# Tuning a minibinder against a Nitrospirota fructose-bisphosphate aldolase

The target aldolase sequence, possibly a single domain: MKPLTVQDLLSRDEYERRRNDLRRRVIELKENRRIAVGDLVTLVFENRDTILFQVQEMIRAEHIVAAERIREEVETYNEQIPGPGELSATLFIEITESTNVKQILDRFQGIDQGHTVALQLGNEKVYGAFEQGRAKEDKISAVHYVRFCLPGSAQRQLGKLDVPMDIAILHSGYEAHTAVPDKMRMALLQDLD

The 86-residue starting binder: MESFLKYLARAIKAGDEEAIEKLKELIKKNPDEFEQIVVSVSENIKEILKFLKKYKKDPSFRKIFRSLLQYAMNRGDFDFDFEDEE

The predicted pose of the binder on its target:
């Protein structure tokens, strides 16, 4: 997918007029791009359209008007748009018990290090690369960015619906897996291109 | 802990200045824990986001605001409008 430029952004007035329709479209796009992996983790696969909306919502919410800051937002979020042969996901840690948050969060320590998230395509496994996090104090965010670089063989397998696709989390503090539905797989195939 | 939820409720509902200052201290000490506490009570996330936006000049609050807004948007069922706060 091609990165955003500042010219892709709507003007403030135009965005306010179209925002509800754009939000509705992004909700629809995410219906086949969101998947729970176990009880506490959700992945939402991103594409150019979902990231474009995210950038414009951040600019709106923070009242960003300076041209340099707008360029910085676009550059920052372009890192989340999947390149050629890539899939990009936002990973959410969703702890539902407010009384045990710290104890449960500690189990996720190190999930952004190493080969902890994978796509399984038939017999082929593709590990996700976490965006460089803060290495200080071993803190763990509720929101992570993960990129999957698919070799040509994995890209071909993604296009074959009779080849099973699964997502796995292989972290010692949290192990889970799920099958990817066919509708989601077709949506991700569009984002690969 | 109960501390985050207790001070969060007082800060949002009553504008309690003592609760706001205590919450700021707790957030700076344990920002990731605060993020997850908000996620755990996500039915109130709209009010919490409005509160956090008031303090976005502080980099740690801005980071949390941005993370939680992204979380809210990715749920697909959140409608958020900050203009009424101004």
């Amino acid at each position: 997918m091609k990165p955003l430029t500042v010219q892709d952004l709507l003007s403030r007035d135009e965005y306010e007029r179209r925002r509800n329709d754009l939000r509705r479209r992004v909700i629809e796009l995410k219906e086949n791009r969101r998947i729970a992996v176990g009880d506490l983790v959700t992945l939402v696969f991103e594409n150019r359209d979902t990231i474009l909306f995210q950038v414009q919502e951040m600019i709106r919410a923070e009242h960003i008007v300076a041209a340099e800051r707008i360029r910085e937002e676009v550059e920052t979020y372009n890192e989340q748009i999947p390149g050629p042969g890539e899939l990009s996901a936002t990973l959410f840690i969703e702890i539902t018990e407010s009384t045990n948050v710290k104890q449960i969060l500690d189990r996720f320590q190190g999930i952004d290090q190493g080969h902890t998230v994978a796509l399984q395509l038939g017999n082929e496994k593709v590990y996700g690369a976490f965006e460089q996090g803060r290495a200080k104090e071993d803190k763990i965010s509720a929101v992570h960015y993960v990129r999957f670089c698919l070799p040509g063989s994995a890209q071909r397998q993604l296009g074959k619906l009779d080849v099973p696709m699964d997502i796995a989390i292989l972290h010692s503090g949290y192990e889970a897996h799920t099958a990817v539905p066919d509708k989601m797989r077709m949506a991700l195939l569009q984002d690969l291109d | 802990m109960e501390s985050f939820l207790k001070y969060l409720a007082r800060a949002i509902k009553a504008g309690d200045e003592e609760a706001i200052e205590k919450l700021k201290e707790l957030i700076k000490k344990n920002p990731d824990e605060f993020e997850q506490i908000v996620v755990s009570v996500s039915e109130n996330i709209k009010e919490i986001l409005k509160f956090l936006k008031k303090y976005k000049k502080d980099p740690s609050f801005r980071k949390i605001f941005r993370s939680l807004l992204q979380y809210a948007m990715n749920r697909g069922d959140f409608d958020f409008d900050f203009e009424d706060e101004e």

Binder helix 3 lies against the target's Ile93–Leu105 stretch and Lys139–Ala142 loop. Helix 5 runs from the target's acidic Glu62 and Glu73, past Met58, to a strand surface around Val44 and Phe92. The binder's tail reaches target Arg19, Arg23 and Arg60.

All structures and binding outcomes here come from computation, not measurement. Each round is compared with the parent, meaning the best design so far.

## Round 1: S40Q and K53Y

S40Q with K53Y is predicted to impair binding. In helix 3, Gln40 trades serine's contacts with target Thr96 and Ser98 for Val101. In helix 4, Tyr53 keeps the hydrogen bond to target His63 but loses the one to the Ala61 backbone. Nearby helix 3 packing also thins, so glutamine may be too long here.

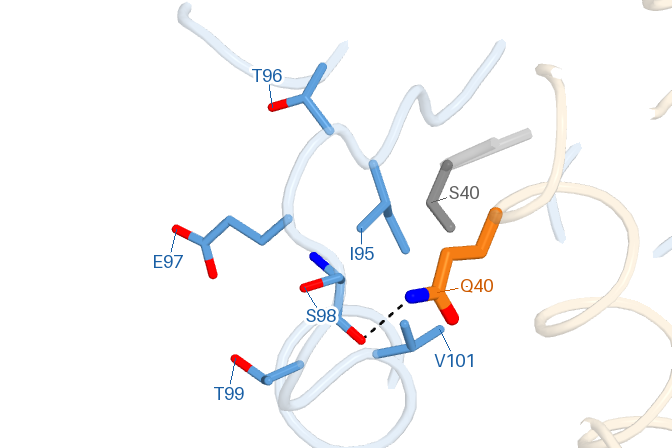
S40Q near target Thr96, Ser98 and Val101, with the old side chain gray, the new one orange and target residues blue. Here and below, any dashes link polar atoms that lie close in one sampled model; some don't hold up in repeat predictions, and the text doesn't count them.

## Round 2: S67P, N74D and G76I

S67P, N74D and G76I together are predicted to be harmful. Asp74 forms a salt bridge with target Lys30, but loses Val44 and sits near the like-charged Glu46. Pro67 and Ile76 hold no lasting contacts. Charge repulsion and a proline inside helix 5 are both plausible costs.

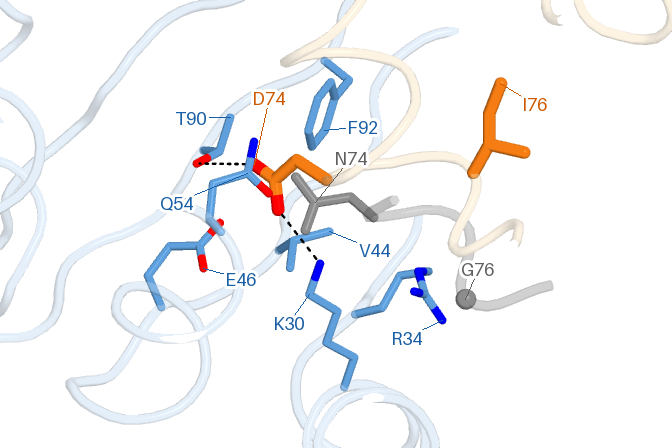
N74D and G76I with target Lys30, Arg34, Glu46 and Phe92.

## Round 3: R62K and G76V

R62K plus G76V is predicted to be strongly deleterious. Binder Arg62 pairs with both target Glu62 and Glu73, whereas lysine reaches only Glu62. Val76, like glycine, just grazes target Ile27 and Arg34, though it may restrict the binder's loop.

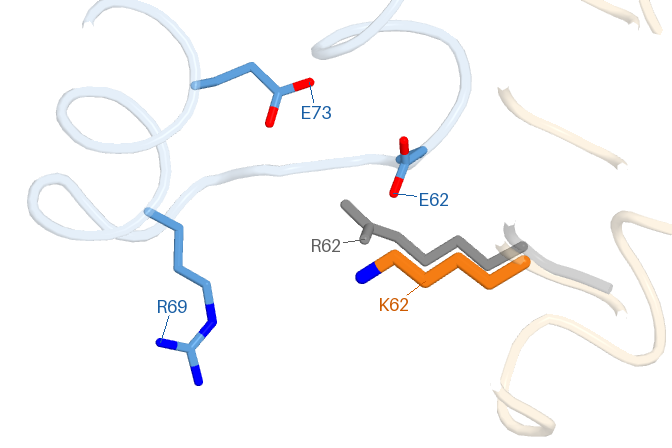
R62K beside target Glu62, Arg69 and Glu73.

## Round 4: L5Q, K53E and D81E

L5Q, K53E and D81E are predicted to impair binding severely. Glu53 loses lysine's hydrogen bonds to target Ala61 and His63, and in the tail Glu81 drops the salt bridge to target Arg60. Position 5 stays peripheral, so those lost polar links are likelier causes.

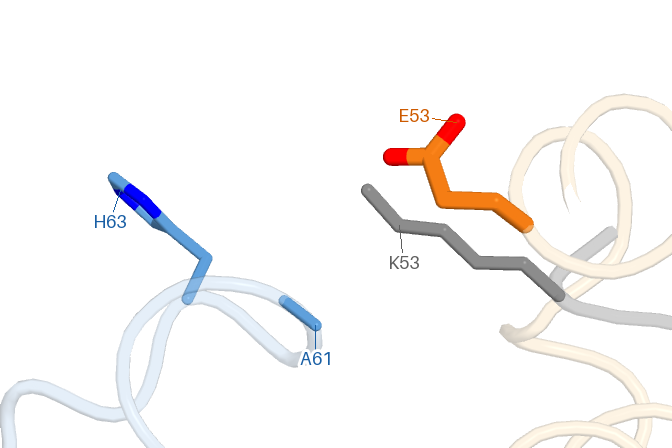
K53E near target Ala61 and His63.

## Round 5: Q70E, R75L and F82I

The combination of Q70E, R75L and F82I is predicted to be deleterious. Glu70 preserves glutamine's contacts with target Gln54 and Tyr145, while Leu75 leaves target Arg34 and Ile82 leaves target Ala61. The cost could be lost aromatic packing or a partly buried charge at 70.

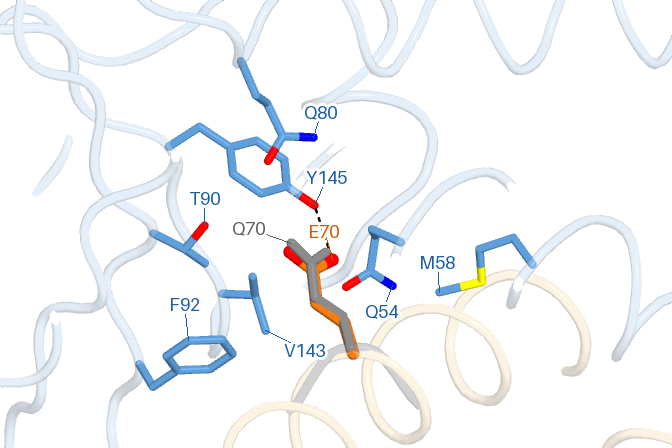
Q70E among target Gln54, Phe92 and Tyr145.

## Round 6: D32E and K56E

D32E with K56E is predicted to be neutral, and the parent stays. Glu32 still rests against target Lys139 and Ile140, without aspartate's backbone hydrogen bond. Glu56 replaces a hydrogen bond to target Glu62 with a like-charge approach. Both losses seem tolerable in this setting.

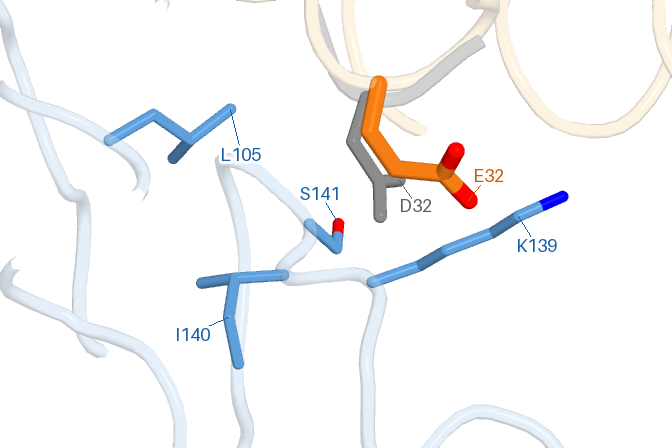
D32E beside target Lys139, Ile140 and Ser141.

## Round 7: L5R, R75M and E86D

L5R, R75M and E86D are predicted to be harmful. Met75 gains packing against target Phe92, while positions 5 and 86 make little contact before or after. Binder Asp32 loses its hold on target Lys139 and Ile140, but the changed residues' own contacts don't explain the result.

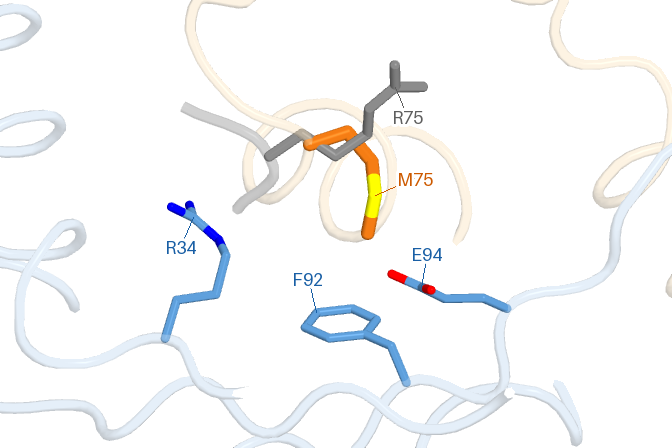
R75M with target Arg34, Phe92 and Glu94.

## Round 8: R66Q, D79V and E83K

R66Q, D79V and E83K are predicted to be very harmful. The modelled complex is too uncertain to read new contacts from. In the parent, Arg66 bonds to target Glu62, Glu73 and Tyr77, Asp79 pairs with target Arg19 and Arg23, and Glu83 has no regular partner. Removing charge pairing at both patches may be responsible.

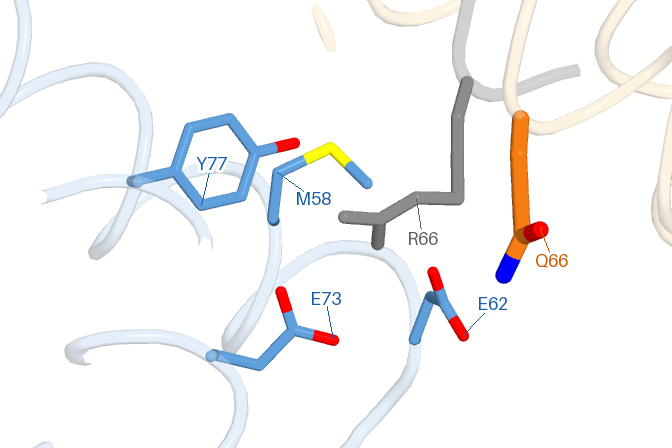
R66Q with target Met58, Glu62, Glu73 and Tyr77.

## Round 9: E35M, R62K and E86D

Together, E35M, R62K and E86D are predicted to impair binding. Met35 leans on target Ile140 but gives up glutamate's hydrogen bonds to Ser141 and Ala142. Lys62 again misses target Glu73, and position 86 remains marginal. Either polar loss could matter.

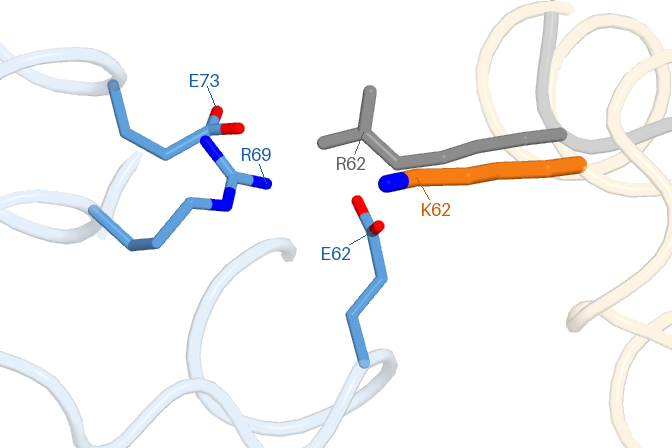
R62K with target Glu62, Arg69 and Glu73.

## Round 10: E33Y, F65A and G76Y

E33Y, F65A and G76Y are predicted to be highly deleterious. Trimming Phe65 removes helix 5 packing against target Ala61 and Glu62, and neither tyrosine finds a substantial contact. The binder shifts and loses hydrogen bonds to target Ile140 and Ala142, suggesting disruption beyond the changed sites.

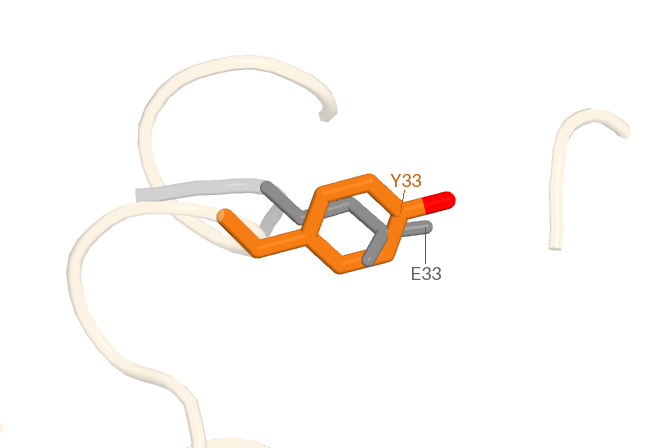
E33Y with the old binder laid onto the new pose and no target residue near enough to draw.

## Round 11: Q36W, G76E and E83N

Q36W, G76E and E83N are predicted to be harmful. Trp36 reaches target Ile104 and Phe108 but loses glutamine's hydrogen bonds to the Ile93 and Ile95 backbone. Glu76 pairs with target Arg34, and Asn83 adds little. Binder Asp32 comes off the target loop, so the bulky indole may gain contacts at its neighbour's expense.

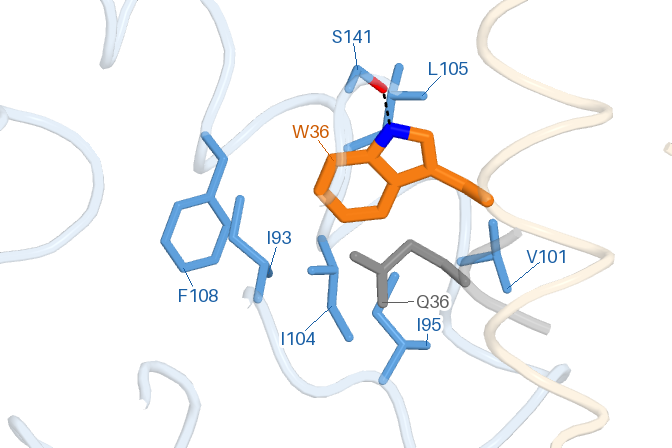
Q36W among target Ile93, Ile95, Leu105 and Phe108.

## Round 12: Q36H and K53Y

Q36H with K53Y is predicted to improve binding, and this design becomes the parent. His36 keeps packing against target Ile93, Ile95 and Leu105, while its hydrogen bonds move to the backbone of Ile140, Ser141 and Ala142. Tyr53 exchanges lysine's hydrogen bonds for packing against target Glu62.

A compact polar ring seems suited to a hydrophobic pocket edged by exposed backbone. K53Y also appears in round 1, which hints that His36 supplies the gain, but neither change is tested alone.

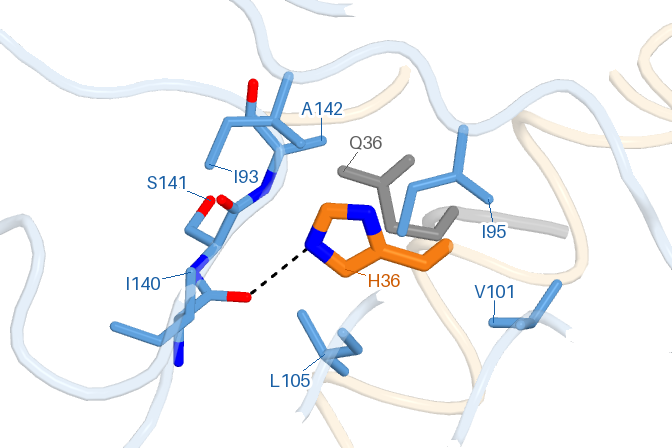
Q36H between target Ile93, Ile95, Leu105 and Ile140–Ala142.

## Round 13: P31W, L69F and N74F

P31W, L69F and N74F are predicted to be beneficial, and all three carry forward. On helix 5, Phe69 extends leucine's contact with target Met58 to Glu57 and Ala61. Where Asn74 meets target Arg34 and Phe92, Phe74 also covers Thr42, Val44 and Glu94. On helix 3, Trp31 adds target Ser141 to proline's contact with Lys139.

The larger rings probably bury surface that the smaller residues leave open, though their shares cannot be separated.

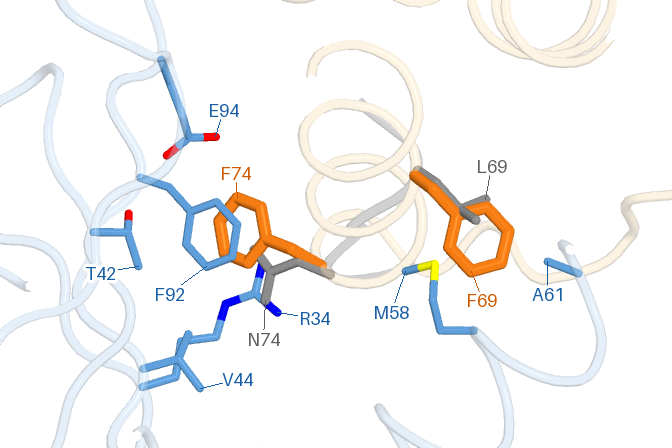
N74F and L69F with target Val44, Met58, Ala61 and Phe92.

## Round 14: E35P and F78Y

E35P with F78Y is predicted to impair binding greatly. Pro35 touches target Ile140 but loses the hydrogen bonds to Ser141 and Ala142, and binder Trp31 leaves that loop too. Tyr78 retains the tail's contacts with target Arg19, Arg23 and Phe53 and adds Ile27, making the proline in helix 3 the likelier cause.

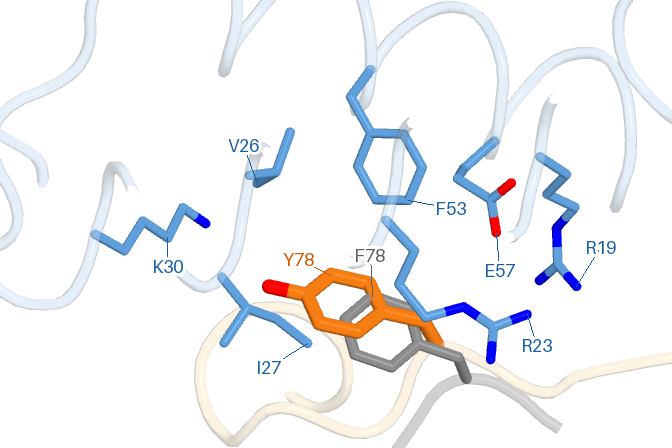
F78Y near target Arg19, Arg23, Ile27 and Phe53.

## Round 15: N30G and R62Q

N30G plus R62Q is predicted to be strongly harmful. Uncharged Gln62 forfeits the salt bridges to target Glu62 and Glu73, while Gly30 loses only a faint contact with target Lys139. Leaving the acidic patch probably matters, although glycine could also loosen the binder's loop.

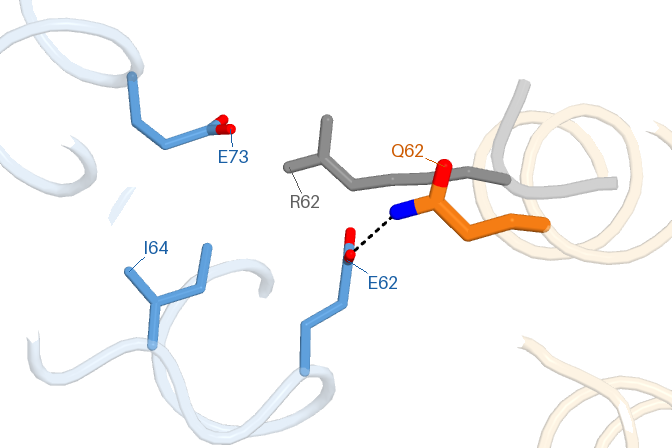
R62Q with target Glu62, Ile64 and Glu73.

## Round 16: D32S, V39G and D84P

D32S, V39G and D84P are predicted to be severely deleterious. Ser32 lets go of target Lys139 and Ile140, and Gly39 loses valine's packing against target Glu94. Pro84 settles against target His63, apparently too little to offset a stripped, possibly less stable helix 3.

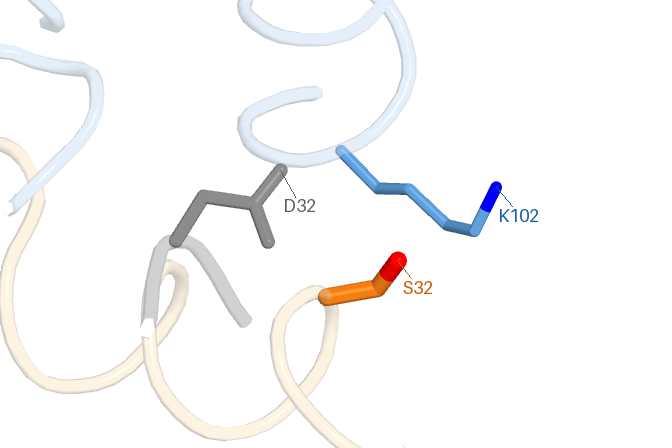
D32S with target Lys102, the old binder laid onto the new pose.

## Round 17: R62H and Y71F

R62H with Y71F is predicted to be harmless, with no gain, so the parent stays. His62 replaces arginine's salt bridges with a hydrogen bond and packing at target Glu62. Phe71 keeps target Phe92 and Glu94 and adds Ile93, Ala142 and Val143. Both changes may be tolerated, or one may offset the other.

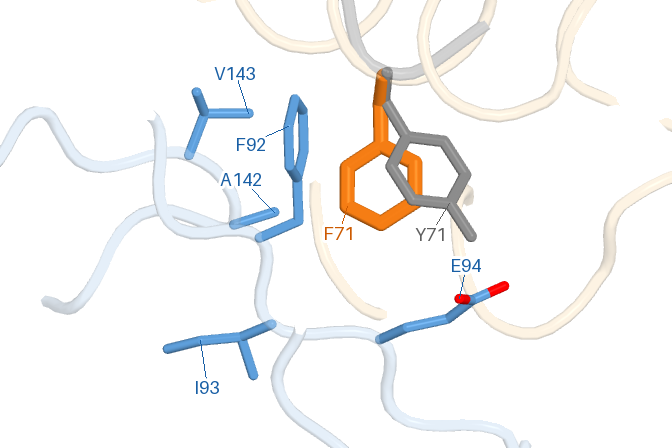
Y71F among target Phe92, Glu94, Ala142 and Val143.

## The design with P31W, Q36H, K53Y, L69F and N74F

The best design comes from round 13 and is predicted to bind far better than the start: MESFLKYLARAIKAGDEEAIEKLKELIKKNWDEFEHIVVSVSENIKEILKFLYKYKKDPSFRKIFRSLFQYAMFRGDFDFDFEDEE

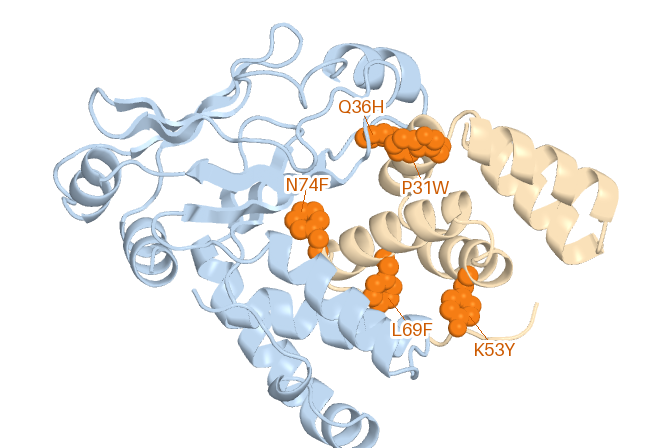
The whole complex, with the target pale blue, the binder pale orange and side chains that differ from the start as orange spheres.

## What this target wants

On binder helix 3, the predictions favor histidine at 36 beside the target's Ile93, Ile95 and Leu105, with Trp31, an acidic residue at 32 and Glu35 holding the target's Lys139–Ala142 loop.

On helix 5, they favor aromatic rings at 65 and 69 against the target's Glu57–Glu62 stretch, and at 71 and 74 over target Phe92. Arginines at 62 and 66 complement target Glu62 and Glu73, although binder His62 is tolerated alongside Phe71.

They disfavor designs with proline at binder positions 35 or 67, lysine or glutamine at 62, glutamine at 66, tryptophan at 36, aspartate at 74, or smaller side chains at 32, 39 and 65. Every design replacing binder Gly76 also fares worse. Since all changes come in groups, these single-position preferences remain inferences.